Biochemist: How does a binder hold on to a patch of beta strands where greasy side chains lie among arginines, histidines and amides? That is the problem posed by Rof, a transcriptional antiterminator from a Gammaproteobacteria bacterium.

The target sequence is: MKKSGTPYHPIPCADYSRYECAIVQHQYLRLAWQDQQNFLQLHKVRPVDLLTRASEEFIIVLDEENHRHQVRLDYIRHCTILGNLCQ

The starting nanobody is: QVQLVESGGGSVQAGGSLRLSCAASGSLSSLKITAWFRQAPGKGREGVAVIVFGIGGSDAVKGRFTISQDNAKNTLYLQMNSLKPEDTAMYYCAATSTLDIKGNLFSDSVYDYWGQGTQVTVSS

Structure prediction before any mutation:
């Protein structure tokens, strides 16, 4: 497990639940996060999973080019729900 | 169209602080992503701080710069602390209103509107 530049700070349970609901409801998100190089990424993504590793929580998303991103939840800077895939 | 005008540049000793301002001619709240960029002589233009949808700033200088936005005054700010000679550059305000933005927001190709720049010089 690589060591992050910052200790993980758990997000509020309500925010975690919103990510869970987005996965179950097959929603797209506009998600902004700080990447490993501390640049701010912004993508339209489909959230596909949540996982916990070494006491850190991550969301797994696919961008419009189907690239997979594993994003630690406390690095998320903005999230907008864009609607369902069927729209 | 939106016009952006920077101000607040100048000379400062290393370790000092400056606050840059960027006045927008249109409603700043309609600009979805706003940022500060800089360009040192002989270097490419690089992003230094970004705000997404007027919320939550991010910077590329390890927390020394803070970007903020006052929509009531239509002004974007860059608070620059612990300045170093390597921060010497022309600083630009940038923005875009398009929602079809993707990728690295520190890339200058994301932004549609640019100011003319304000010079910051940091002496040792």
């Amino acid at each position: 497990m690589k060591k992050s530049g910052t200790p993980y700070h758990p997000i509020p349970c309500a925010d975690y639940s919103r990510y869970e609901c987005a996965i179950v409801q097959h929603q797209y998100l506009r998600l902004a996060w700080q990447d490993q190089q501390n640049f701010l990424q912004l993508h339209k993504v489909r959230p596909v999973d949540l996982l916990t590793r070494a006491s850190e929580e991550f969301i797994i998303v696919l961008d419009e080019e189907n690239h997979r991103h594993q994003v630690r939840l406390d690095y998320i800077r903005h999230c907008t729900i864009l609607g369902n895939l069927c729209q | 169209q939106v016009q952006l005008v920077e101000s607040g540049g100048g000379s400062v000793q290393a370790g000092g602080s400056l606050r840059l301002s960027c006045a927008a001619s249109g409603s700043l709240s309609s600009l979805k992503i706003t940022a500060w960029f800089r360009q040192a002589p002989g270097k490419g233009r690089e992003g230094v701080a970004v705000i997404v949808f007027g919320i939550g700033g991010s910077d590329a200088v390890k927390g020394r710069f803070t970007i903020s936005q006052d929509n009531a005054k239509n002004t974007l700010y860059l608070q620059m602390n612990s300045l170093k000679p390597e921060d010497t550059a022309m600083y630009y305000c940038a923005a875009t209103s398009t929602l079809d933005i993707k990728g690295n927001l520190f890339s200058d190709s994301v932004y549609d509107y640019w100011g003319q720049g304000t010079q910051v010089t940091v002496s040792s």

Structural biologist: In the starting model, numbered sequentially along each chain, the binder's CDR3 loop hydrogen-bonds to the backbone of target L40 and L42, while CDR2 meets nearby side chains. Every structure and binding effect here comes from computation, and none from measurement.

Biochemist: Call the best design so far the incumbent. The first mutant carries G103Y and F106Q in CDR3. G103 pairs its backbone with target L42, and F106 rests against target F39 and L40. Would these mutations strengthen the grip?

Structural biologist: No, the predicted grip weakens. The mutant has no reliable placement, so there are no new contacts to read. Crowding at the glycine or loss of aromatic packing could be responsible.

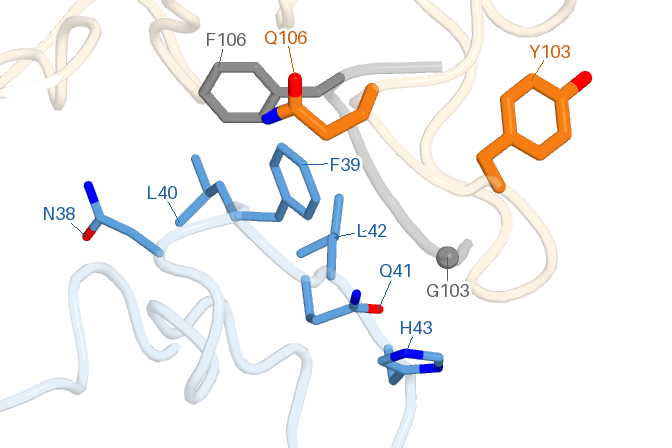
G103Y and F106Q overlaid on the incumbent's pose near target F39, L40 and L42, with old side chains gray, new ones orange and target residues blue. These views use one predicted model apiece and draw its polar contacts as dashes; the discussion ignores those that don't recur across predictions.

Biochemist: I33 in CDR1 grazes target L42, and N104 in CDR3 lies against target F39. Would I33F with N104F be preferred over the incumbent?

Structural biologist: No, the incumbent is predicted to bind better. The mutant's position is uncertain. Either new ring may be too bulky, but I cannot separate their effects.

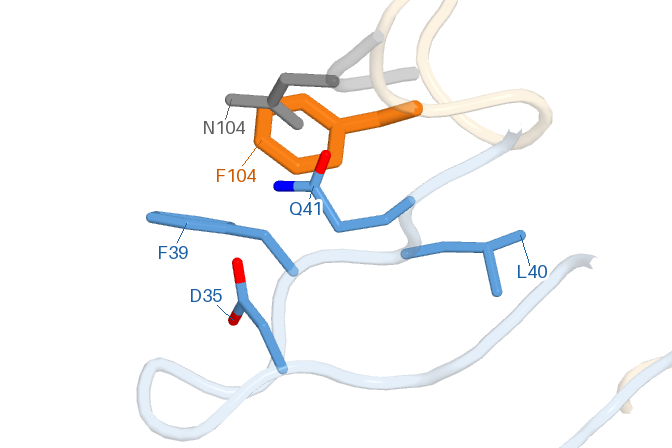
N104F beside target F39, L40 and Q41.

Biochemist: F53 in CDR2 contacts target R30 and H78. L105 in CDR3 pairs its backbone with target L40 and nestles against L40 and L42. Gain, loss or no change from F53L with L105F?

Structural biologist: A predicted loss, without a dependable binding arrangement. Both positions remain hydrophobic, which suggests that shape matters at one or both.

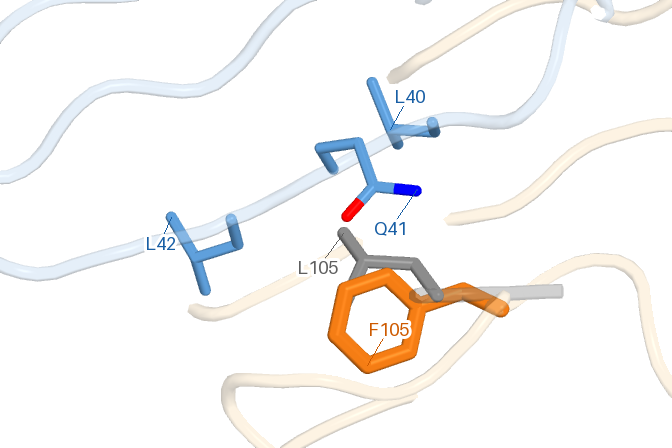
L105F beside target L40, Q41 and L42.

Biochemist: V50 in CDR2 leans on target L40, as binder L105 does. What is the consequence of V50I with L105I?

Structural biologist: Decline, by the prediction, and the complex is poorly defined. Isoleucine adds a carbon at 50 and moves the branch nearer the backbone at 105. Either might disturb the fit around target L40.

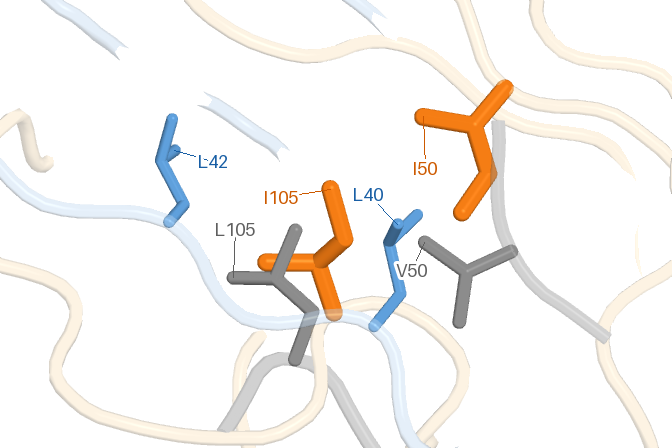
V50I and L105I with target L40 and L42.

Biochemist: S58 in CDR2 hydrogen-bonds to target Q34, and L99 in CDR3 just reaches target R30. Is S58R with L99Y better, worse or the same?

Structural biologist: About the same in predicted binding, so the incumbent stays. R58 trades the hydrogen bond for packing against Q34 and brings its positive charge near target R77. Y99 makes a backbone hydrogen bond to R30. The gains and costs may cancel.

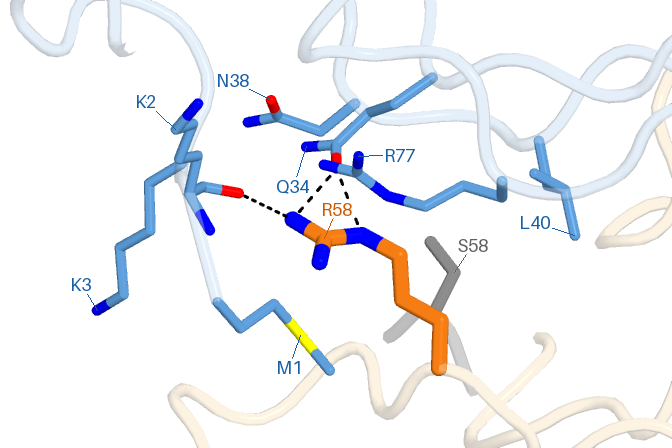
S58R with target Q34, N38, L40 and R77.

Biochemist: D59 in CDR2 has a backbone hydrogen bond to target N38, and binder L105 has its own to target L40. Is it fair to say that D59E with L105P outperforms the incumbent?

Structural biologist: No, it is predicted to underperform, with no trustworthy pose. Proline lacks an amide hydrogen and constrains the backbone, so it could disrupt the pairing with L40. The longer glutamate may also contribute.

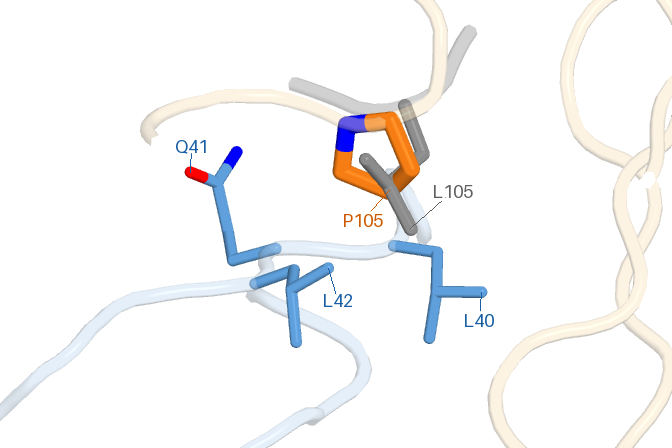
L105P beside target L40, Q41 and L42.

Biochemist: At those same positions, facing target N38, L40 and L42, would D59L with L105F tighten the hold?

Structural biologist: No, the modelled hold loosens, and the contacts cannot be assigned. L105F has now appeared in two losing mutants, which casts suspicion on the ring, although neither tests it alone.

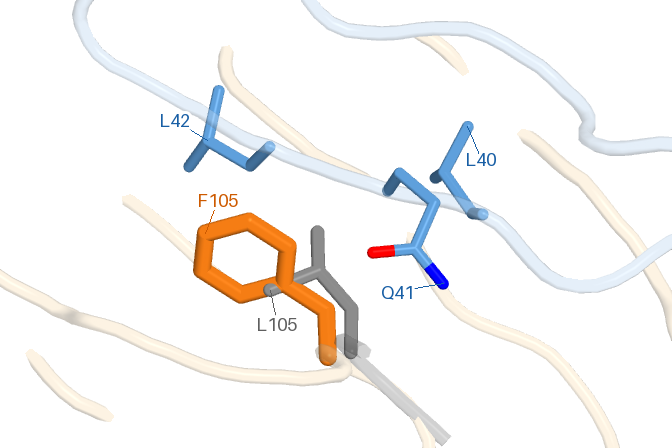
L105F overlaid on the incumbent's pose near target L40, Q41 and L42.

Biochemist: Binder S58 hydrogen-bonds to target Q34, and binder G103 to the backbone of target L42. Would S58N with G103H be preferred?

Structural biologist: No, the prediction favors the incumbent and leaves this mutant's orientation unsettled. Both replacements of G103 have added a ring and lost. Glycine's small size or flexibility may help the backbones meet, but each mutant had a second mutation.

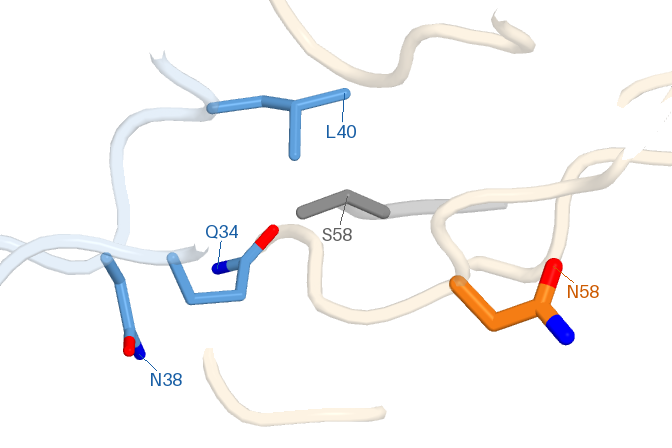
S58N near target Q34, N38 and L40.

Biochemist: Binder F53 sits against target R30 and H78, and binder N104 against target F39. Gain, loss or no change from F53M with N104L?

Structural biologist: A computed loss, again with no clear docking. Methionine lacks the flat face of phenylalanine, and leucine lacks an amide that might help shape the loop. Either could matter.

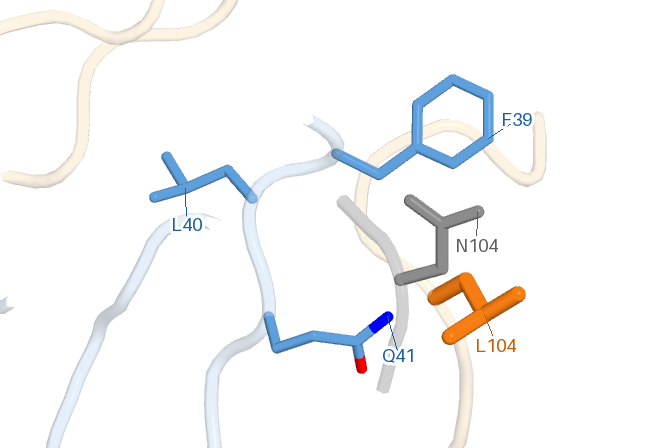
N104L overlaid on the incumbent's pose near target F39, L40 and Q41.

Biochemist: In CDR3, T98 has no consistent target contact, and I101 only brushes target L42. A verdict on T98S with I101V?

Structural biologist: Improvement, as predicted, and both mutations enter the incumbent. S98 still has no steady partner and V101 still only brushes L42, so the contacts do not explain the gain.

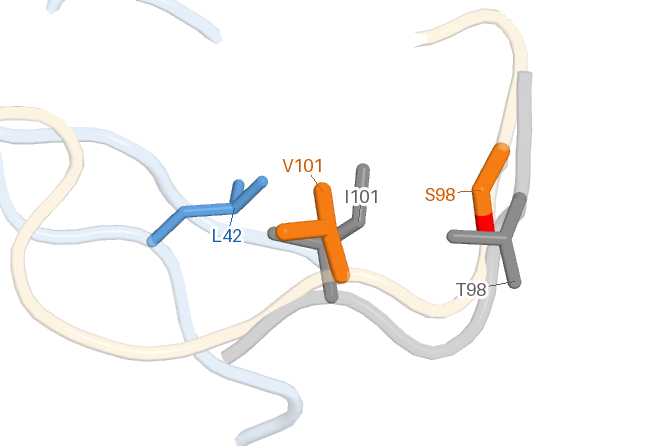
T98S and I101V with target L42.

Biochemist: G56 in CDR2 makes no lasting contact with the target. Is G56Y better, worse or the same as this new incumbent?

Structural biologist: Better in the prediction, and it is carried forward. Y56 lies against target L40 and R77 and hydrogen-bonds to R77. As a lone mutation, it earns the credit. Tyrosine probably suits this mixed surface because its ring can cover leucine and arginine's hydrocarbon stem while its hydroxyl offers a polar partner.

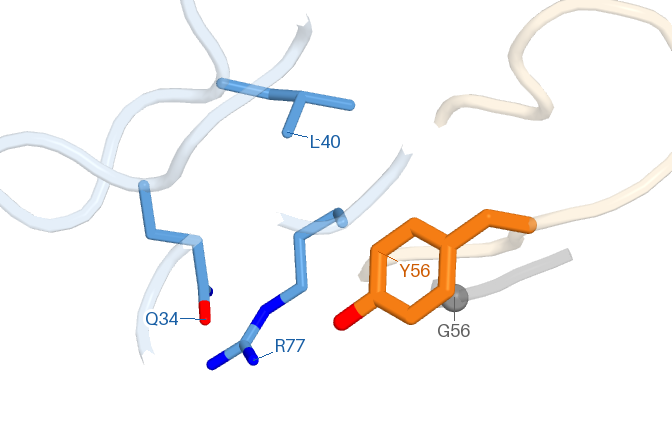
G56Y with target Q34, L40 and R77.

Biochemist: Binder L99 now has a backbone hydrogen bond to target R30, while V101 skims target L42. Does L99R with the reversion V101I outperform the incumbent?

Structural biologist: No, its computed binding is worse. I101 makes fuller contact with L42, but R99 loses the hydrogen bond and only grazes target R30 and K44. Placing arginine near those positive residues may be the cost, though the reversion could share the blame.

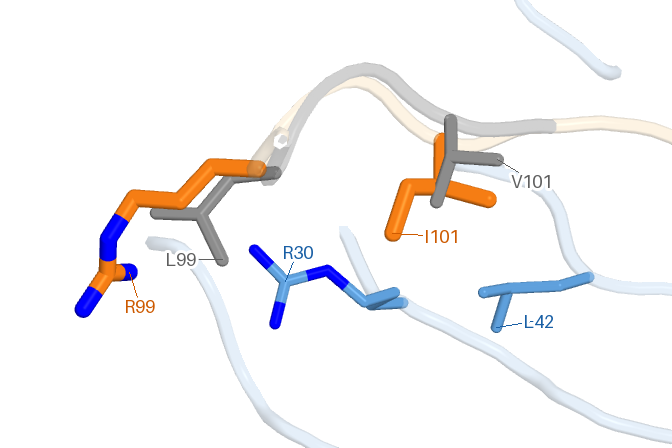
L99R and V101I with target R30 and L42.

Biochemist: Binder L105 still pairs with the backbone of target L40 and fits against L40 and L42. Would L105Q alone strengthen the grip?

Structural biologist: No, the predicted grip is far weaker, and no convincing pose emerges. Glutamine can make the same backbone bond, so the likely trouble is a polar amide facing the target's leucines. The earlier losses involving phenylalanine and isoleucine hint that leucine's shape counts as well.

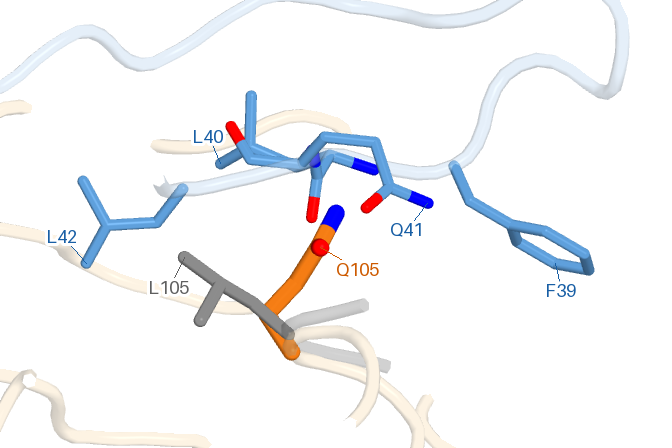
L105Q overlaid on the incumbent's pose near target F39, L40 and L42.

Biochemist: Would L99P with L105Y be preferred, changing the residue bonded to target R30 and the one against target L40 and L42?

Structural biologist: No, the incumbent is expected to bind far better, and the mutant cannot be placed reliably. Proline may distort CDR3, and tyrosine may be too large for the leucine's place.

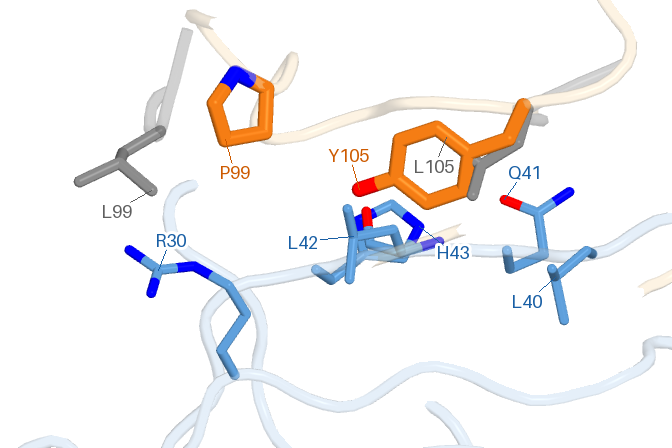
L99P and L105Y overlaid on the incumbent's pose near target R30, L40 and L42.

Biochemist: G57 in CDR2 has no steady target partner. K102 in CDR3 began with a salt bridge to target E64, but now only skims E64 and L42. Gain, loss or no change from G57Y with K102S?

Structural biologist: A large predicted gain, and both are kept. S102 hydrogen-bonds to target H43, while Y57 finds no regular contact. Elsewhere, binder F53 shifts its packing from target R30 to A32, and binder L99 settles against R30. Binder Y56 gains packing with target Q34 but loses its hydrogen bond to R77, and binder V52 stops packing against target L40. The small serine may let CDR3 seat better, or Y57 may reshape CDR2; the credit cannot be divided.

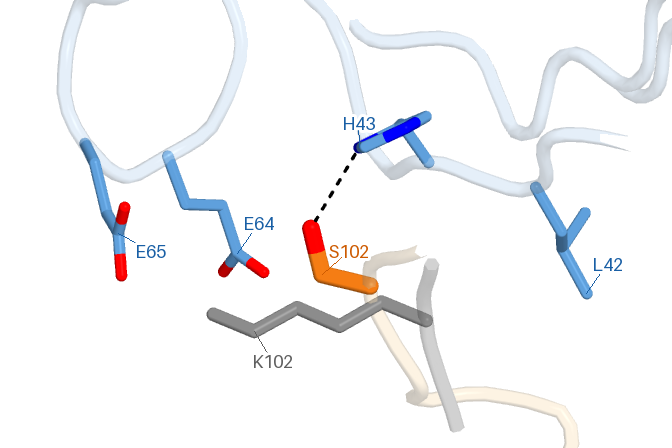
K102S with target L42, H43, E64 and E65.

Biochemist: I33 in CDR1 still makes only glancing contact with target L42. A verdict on I33K?

Structural biologist: Decline, and the predicted drop is large. K33 still grazes L42, but binder V101 loses the packing it now has against that leucine, and S102 loses its bond to target H43. I infer that isoleucine supports CDR3 in a way that lysine cannot, nor perhaps the bulkier phenylalanine tried earlier.

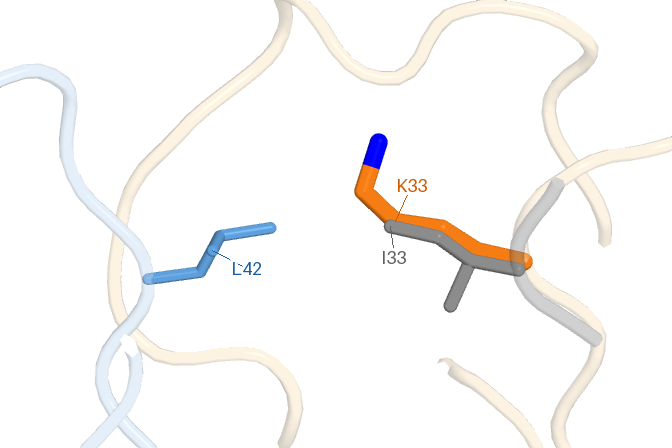
I33K beside target L42.

Biochemist: Binder F53 now rests against target A32, L42 and H78, and binder V101 against L42. Is F53S with V101R better, worse or the same?

Structural biologist: Far worse in the model. S53 only brushes target R77 and H78, and R101 hardly reaches L42. Binder L99 also loses its packing with target R30, and S102 its bond to target H43. Both mutations remove hydrophobic cover from L42, which probably loosens the surrounding interface.

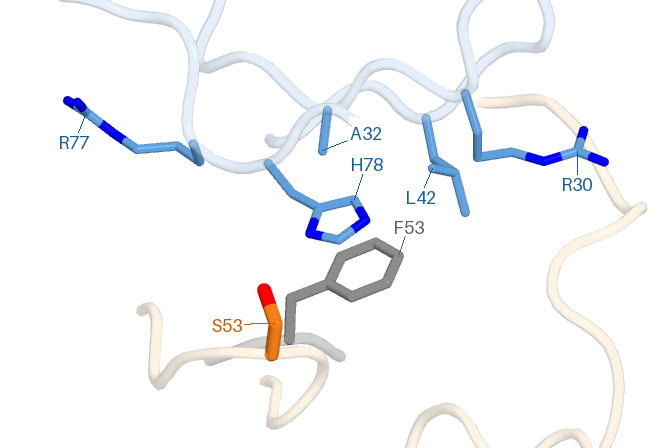
F53S with target R30, A32, L42, R77 and H78.

Biochemist: Which design comes out best overall?

Structural biologist: The one carrying G56Y, G57Y, T98S, I101V and K102S. It is predicted to bind far better than the start, with a confidently modelled interface.

Its sequence is: QVQLVESGGGSVQAGGSLRLSCAASGSLSSLKITAWFRQAPGKGREGVAVIVFGIYYSDAVKGRFTISQDNAKNTLYLQMNSLKPEDTAMYYCAATSSLDVSGNLFSDSVYDYWGQGTQVTVSS

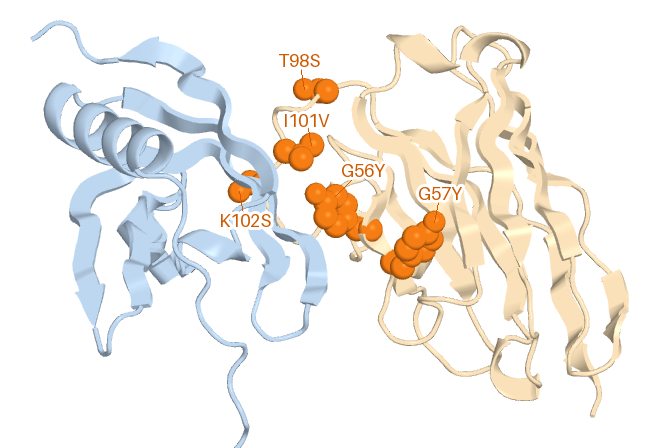
The whole final complex, with the target pale blue, the binder pale orange and side chains that differ from the start as orange spheres.

Biochemist: So what does this target want from a binder?

Structural biologist: The predictions favor backbone pairing surrounded by closely fitted hydrophobic side chains. Binder G103 and L105 hydrogen-bond to the backbones of target L42 and L40, and leucine at 105 covers both side chains. Binder V101 adds cover at L42, while N104 and F106 meet target F39. In CDR2, aromatic rings are favored: F53 against target A32, L42 and H78, and Y56 against target Q34, L40 and R77.

Polar contacts complete the modelled site. Binder S102 bonds to target H43, D59 to target N38 and the L99 backbone to target R30, which also forms a salt bridge with binder D100.

Single mutations support Y56, L105 and the nearly contact-free I33; the other preferences rest on paired mutations or contacts alone. The predictions argue against replacing L105 or putting lysine at 33. More tentatively, they discourage rings at 103, large hydrophobic residues at 104, losing the ring at 53, and proline or arginine at 99 beside the target's positive charges.